# Antibody Fv mutants against a Desulfonatronovibrio 8-oxo-dGTP diphosphatase

The binder covered a patch of strands and neighboring helices on 8-oxo-dGTP diphosphatase from Desulfonatronovibrio, where aromatic side chains lay among charged ones. All structures and binding outcomes here were computed, not measured.

Target: MEWIKVAAGIVVKESLVLIVKRPPGKTLAGFWEFPGGKAEPGESVENALKRELQEEISIKPVDFWLWTSIKKSYDHINAHVHFFIVNSFEGQVHSREKQELIWIHPADINEKDFLPADREILKKVVHIL

Starting Fv: VH: EVQLVESGGGLVQPGGSLRLSCAASGFNIEFNITHWVRQAPGKGLEWVAGINTLMDETYYADSVKGRFTISADTSKNTAYLQMNSLRAEDTAVYYCARHKIPVGPYFDYWGQGTLVTVSS VL: DIQMTQSPSSLSASVGDRVTITCRASQDIFNNLAWYQQKPGKAPKLLISWANKLQSGVPSRFSGSGSGTDFTLTISSLQPEDFATYYCQQYDEHPVTFGQGTKVEIK

A model of the two together, with the target as the first chain:
């Protein structure tokens, strides 16, 4: 079983981060998460980040860098999630996939509402912003 | 005031060992990435090692991998570089530098450096 | 590893001159480039990040431009305190690497 590459963006604006609510019909619908998604075959995680942020929330990341990555098994999928910090972007944030979006200080995020597999990362994000 | 103060440099023979310290003040090393960058006399800058303390991740240049170990003691707000199997080409001023996580992988504060001389 | 080549290796200039220093990457690094100033016996000082973002407290006569493989640091009107060695640094890909430096000397 091989590890699926996933890109996730911690999009920062004045100490706030952008989180998105998983839409109905997806696994774990209703939980909040950092925007992102799976890399396509042959796609780098950097390009996956750019594509997913454009597709989901209409932004082009400009100043971004790989902060950390974690390997996690979720359901019967093994994911290697790459967390990028996005310091600047072009475009105006809006949902293209009917998901709820909010800008929020990481410390104000109710952990129980956040995607379970990413709660440990969320705790650490509080400390770095 | 952000400060980084290196110590532990000196003269050591080839094959010897030395431990450098980087004492930080004005910020918490736990929530930042600490790096060592060296400069041989009359030469340019070379990145050596880094530690993402919060994530317990370490990174090394190929030239030092297996010989150098970076670590941190968050209770002392201090990072360390253990240098083993030293060679003449390791002779340099060693700087510690701060990589502030939200801004990017470049170095906004540097210490004044500590000289390591590897010579018979 | 990504190689960073600076040009020129050194230059002589007078106070008031416009100075340009170039930095070329061996592959596309997008905008992942920083510039540093280093005076003799001192640690490097960050001037510019993300190719063109001036750091707080850095005089506005310093500017950066470029993307991809070719980058430029410009000092619009050289001042006496600007005589130093300048380094570029890429951070697109591990390990981070520096250019060999450009020494700016008094004419």

HC and LC mark the binder's heavy and light chains, each numbered sequentially; residues without either prefix belong to the target. At the start, HC CDR-H3 lay against W65, HC CDR-H2 reached W67, T68 and K124, and the LC met D63 through W65.

## CDR-L1 and the heavy-chain loops

The mutant with N to S at LC position 31 was predicted to bind far less avidly than the starting design. This CDR-L1 asparagine had hydrogen-bonded to D63, whereas the shorter serine held no stable contact. LC W50 also came off F64 and W65, suggesting that the disturbance spread. The mutation was dropped.

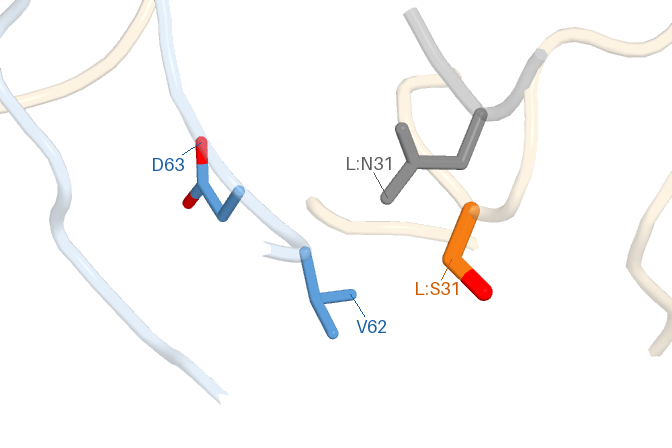
N to S at LC position 31 near V62 and D63, with the old side chain gray, the new one orange and target residues blue. Here and below, any dashes link polar atoms that lie close in one sampled model; the text goes by what most predictions agree on, which may be fewer bonds.

With I to M at HC position 101, the modelled complex was more stable, and this mutant became the current lead. Both CDR-H3 side chains packed against W65, W67 and I128, but the flexible methionine may have fitted this hydrophobic patch better. Position 101 lost its backbone hydrogen bond to W65, while HC V103 switched its own from N87 to W65. HC L54 gained H127, and HC I33 left W65.

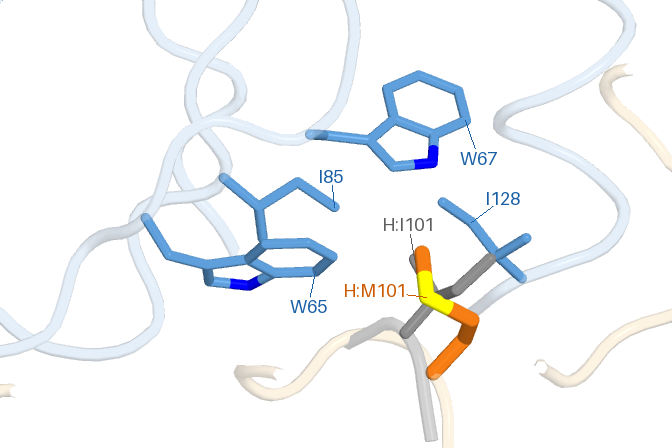
I to M at HC position 101, with W65, W67, I85 and I128.

Together, P to M at HC position 102 and P to W at HC position 105 seemed highly unfavorable to predicted binding. No reliable pose emerged. HC P102 had made a backbone hydrogen bond to W65 and nestled against I85 and L129, while HC P105 had rested on W65. Replacing rigid prolines with larger residues may have distorted CDR-H3, though neither mutation was tested alone.

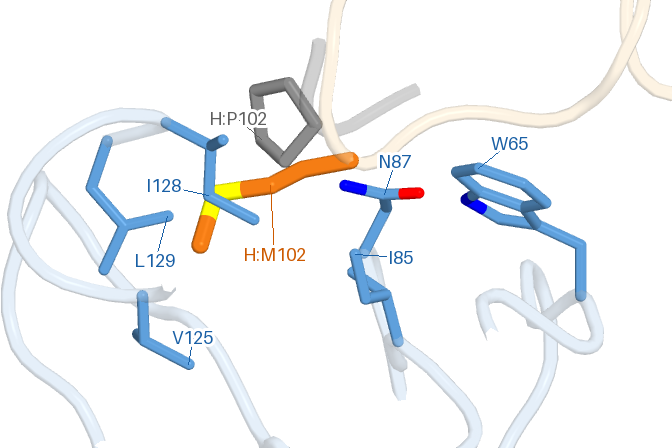
P to M at HC position 102, laid onto the earlier design's pose, near W65, I85, N87 and L129.

The mutant with I to V at HC position 29 was expected to bind much as the current lead did. Neither residue at this CDR-H1 position engaged the target consistently, which probably explained why losing a methyl group mattered little. It was not kept.

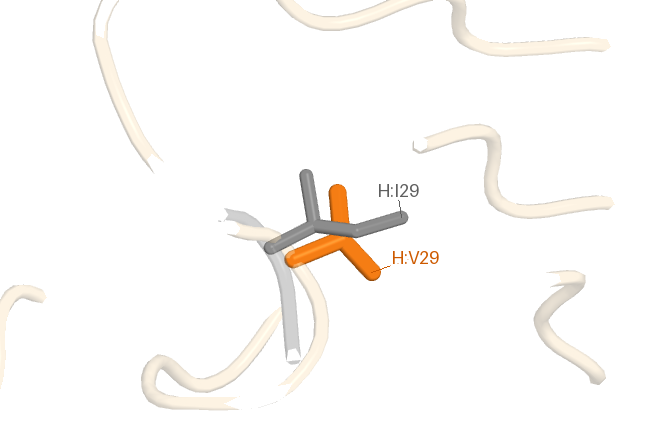
I to V at HC position 29, with no target residue close enough to draw.

Once the binder acquired N to Q at HC position 52 and D to H at LC position 92, the computed complex became more stable. In CDR-H2, asparagine had only grazed W67, and the longer glutamine hydrogen-bonded to it. In CDR-L3, aspartate had made no lasting contact, and histidine packed against E46. Removing a negative charge near that glutamate may have helped, but the two contributions could not be separated. Both mutations entered the current lead.

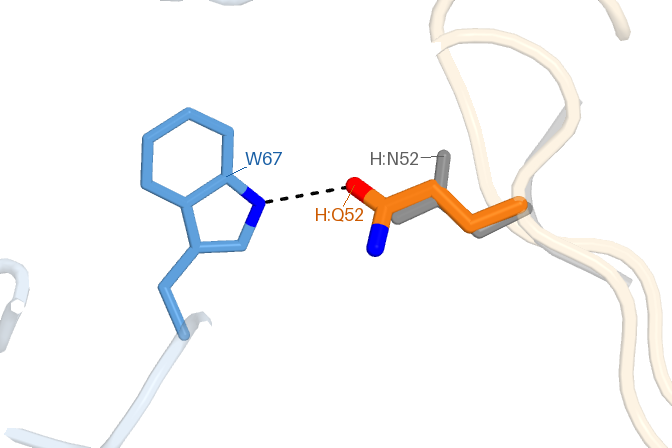
N to Q at HC position 52, beside W67.

Combining L to R at HC position 54 with E to D at HC position 57 appeared very damaging to predicted binding. HC L54 had packed against K124 and H127 and made a backbone hydrogen bond to K124. Arginine kept only H127, perhaps repelled by the lysine. The shorter aspartate lost the hydrogen bond from HC E57 to T68. The pose shifted, and HC F31, HC Q52 and HC M55 lost contacts too. Either mutation could have been responsible.

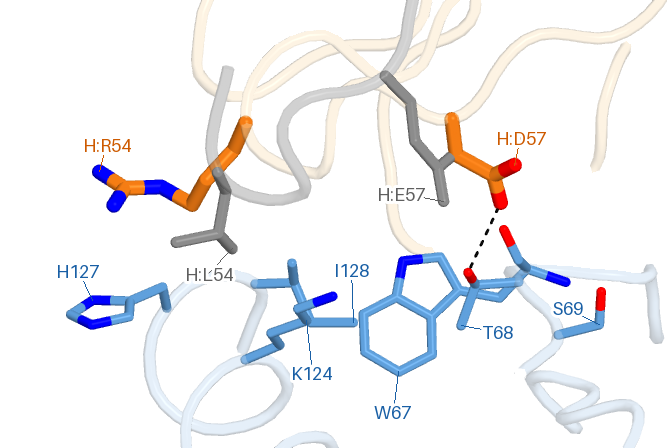
L to R at HC position 54 and E to D at HC position 57, near W67, T68, K124 and H127.

## CDR-L1 beside the D63 strand

The mutant with N to L at LC position 32 was predicted to bind less avidly than the current lead. Asparagine had brushed F64 and W65, and leucine brushed only F64. So small a contact change did not explain the loss, although a polar group may have suited the nearby strand backbone better.

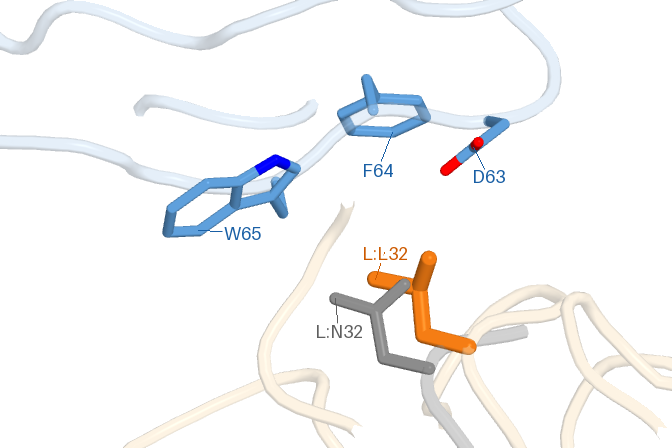
N to L at LC position 32, with D63, F64 and W65.

When N to S at LC position 31 was introduced into the current lead, the modelled complex stayed about as stable as before. Asparagine had hydrogen-bonded to D63 and the V62 backbone, while serine merely skimmed D63. Unlike in the starting design, no contacts were lost elsewhere, so the rest of the interface may now have held the LC in place. Asparagine was retained.

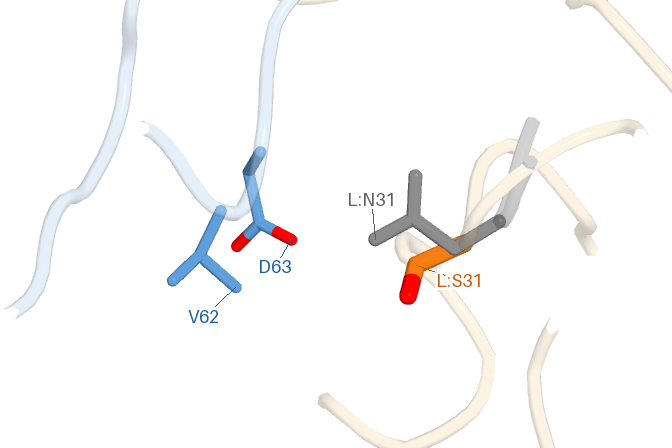
N to S at LC position 31, beside V62 and D63.

F to Y at LC position 30 seemed inconsequential for predicted binding. Both rings packed against E46, and the added hydroxyl found no evident partner. Phenylalanine stayed.

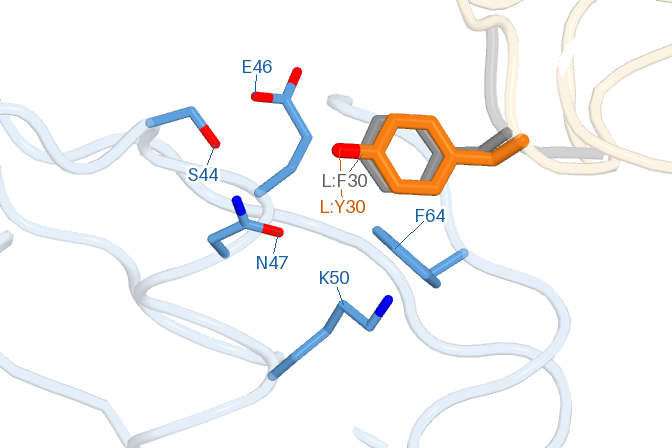
F to Y at LC position 30, near E46, N47, K50 and F64.

The mutant carrying both F to Y at LC position 30 and N to S at LC position 31 was expected to bind about as well as the current lead. The ring moved from E46 to K50 and F64, and serine again traded the asparagine's hydrogen bonds for a glancing contact with D63. This stretch of CDR-L1 apparently allowed more than one arrangement. Neither mutation was carried forward.

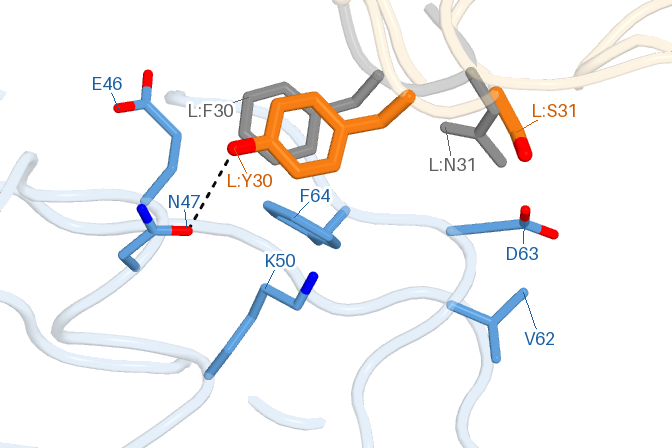
F to Y at LC position 30 and N to S at LC position 31, near E46, K50, V62, D63 and F64.

## CDR-H1 and CDR-H3

With F to I at HC position 31 and P to T at HC position 105, the computed complex was far less stable. HC F31 had leaned on H127, which isoleucine failed to hold, and threonine kept only a trace of the proline's packing on W65. The pose also moved. Losing flat aromatic contact, loop rigidity or both could have caused the decline.

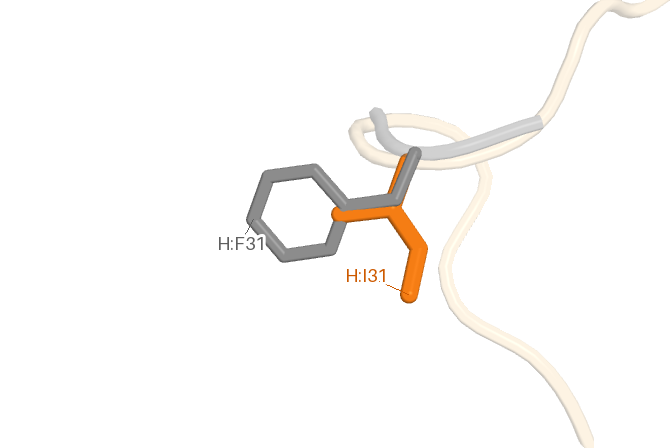
F to I at HC position 31, with the old binder laid onto the new pose and no target residue close enough to draw.

F to L at HC position 107 appeared to leave predicted binding essentially unchanged. Neither side chain at this CDR-H3 position held a target contact, and leucine preserved the hydrophobic character. The current lead remained.

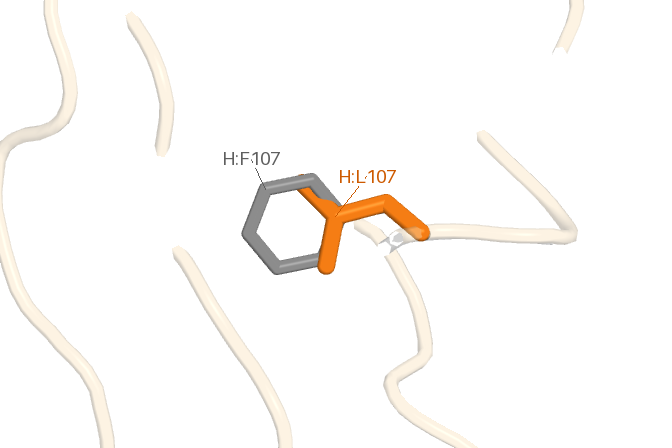
F to L at HC position 107, with no target residue close enough to draw.

The mutant with G to Q at HC position 104 was predicted to bind far less avidly than the current lead. Glycine had sat lightly against W65 and N87. Glutamine packed on W65, but HC V103 lost its backbone hydrogen bond there, LC W50 left W65, and LC N31 released the V62 backbone. The new side chain seemed to crowd its neighbors.

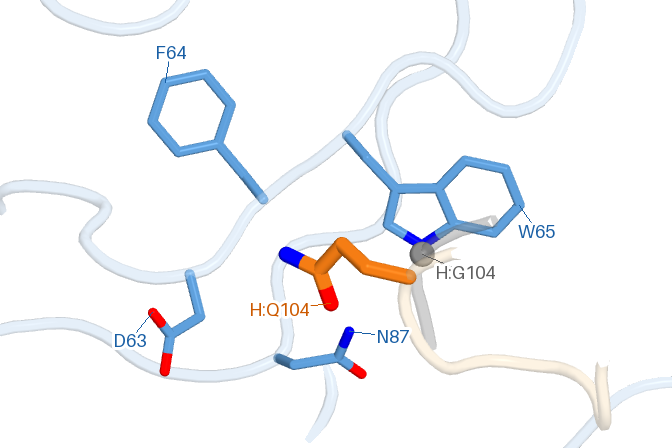
G to Q at HC position 104, among D63, F64, W65 and N87.

Given G to N at HC position 104, the modelled complex was less stable. Asparagine packed on W65 and hydrogen-bonded to N87 and the F64 backbone, and LC W50 gained a hydrogen bond to D63. However, LC F30 lost E46, LC N31 lost the V62 backbone, and LC W50 lost F64. Both amides had thus disturbed the LC, suggesting a space best suited to glycine, which was kept.

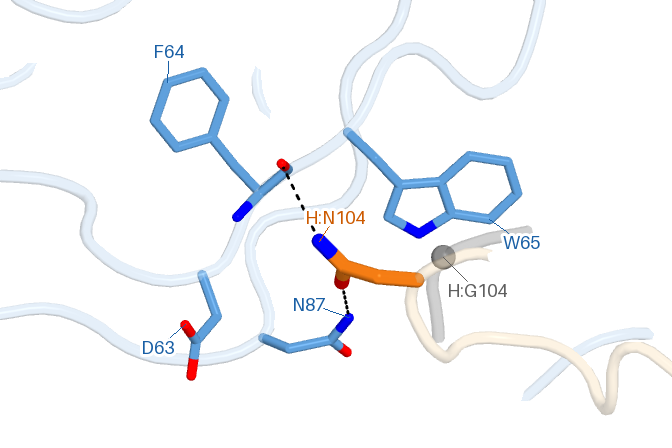
G to N at HC position 104, among D63, F64, W65 and N87.

## CDR-H2 and CDR-L2

Q to S at HC position 52 seemed favorable to predicted binding, and this mutant became the current lead. Serine gave up the glutamine's hydrogen bond to W67 without forming a stable contact, and HC L54 lost its backbone hydrogen bond to K124. The contacts did not explain the gain, but the bond to W67 was evidently dispensable.

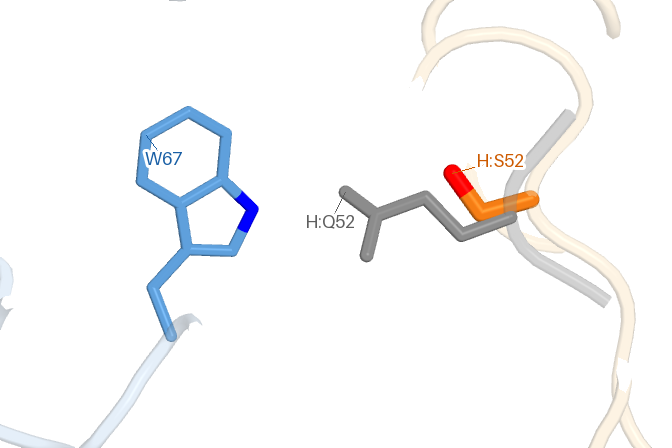
Q to S at HC position 52, beside W67.

The mutant with L to M at HC position 54 and W to L at LC position 50 was expected to bind less avidly than the current lead. Methionine kept H127 but lost K124. In CDR-L2, the broad tryptophan had covered D63, F64, W65 and N87, whereas leucine reached only D63. HC E57 gained a salt bridge to K124, but HC F31, HC M55 and HC H99 all lost packing. Reduced coverage was a plausible cause, though neither mutation was isolated.

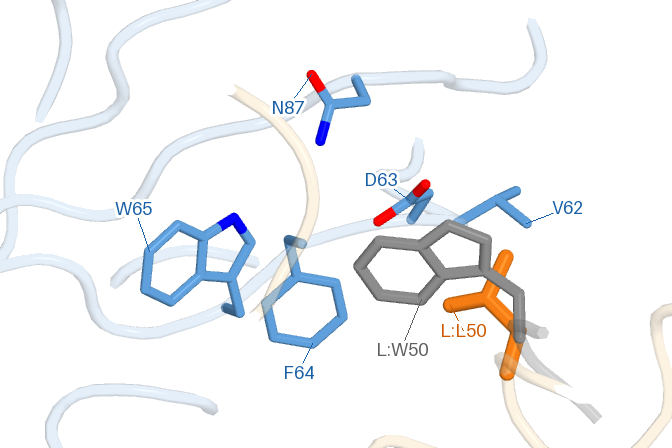
W to L at LC position 50, with V62, D63, F64, W65 and N87.

## What the target asked of a binder

The best design carried I to M at HC position 101, N to S (by way of Q) at HC position 52, and D to H at LC position 92. Its interface was modelled with confidence, and it was predicted to bind far better than the starting Fv.

Final Fv: VH: EVQLVESGGGLVQPGGSLRLSCAASGFNIEFNITHWVRQAPGKGLEWVAGISTLMDETYYADSVKGRFTISADTSKNTAYLQMNSLRAEDTAVYYCARHKMPVGPYFDYWGQGTLVTVSS VL: DIQMTQSPSSLSASVGDRVTITCRASQDIFNNLAWYQQKPGKAPKLLISWANKLQSGVPSRFSGSGSGTDFTLTISSLQPEDFATYYCQQYHEHPVTFGQGTKVEIK

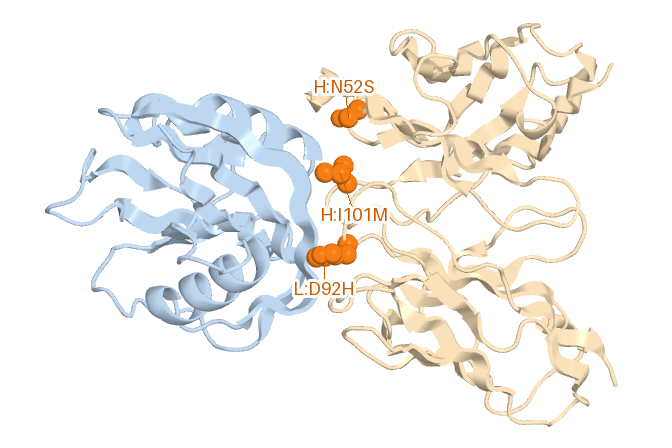
The whole final complex, with the target pale blue, the binder pale orange and side chains that differ from the start as orange spheres.

The predictions favored hydrophobic coverage of W65, W67 and I128 by methionine at HC position 101, within a CDR-H3 that kept HC P102, HC G104 and HC P105 and formed backbone hydrogen bonds to W65 and N87. Serine was preferred at HC position 52. Nonpolar HC F31, HC L54 and HC M55 covered the region around T68, K124 and H127. Broad, aromatic LC W50 lay across the D63 strand, supported by polar LC N31 and LC N32 and a salt bridge from LC K53 to D63. LC F30 and LC H92 met E46.

The predictions argued against an amide side chain at HC position 104 and leucine at LC position 32, while serine at LC position 31 was tolerated only in the improved background. They also cautioned against replacing the CDR-H3 prolines, HC F31, HC L54, HC E57 or LC W50, although that evidence came only from paired mutations. Extra hydrogen bonds did not reliably improve predicted binding, particularly when they came at the cost of neighboring contacts.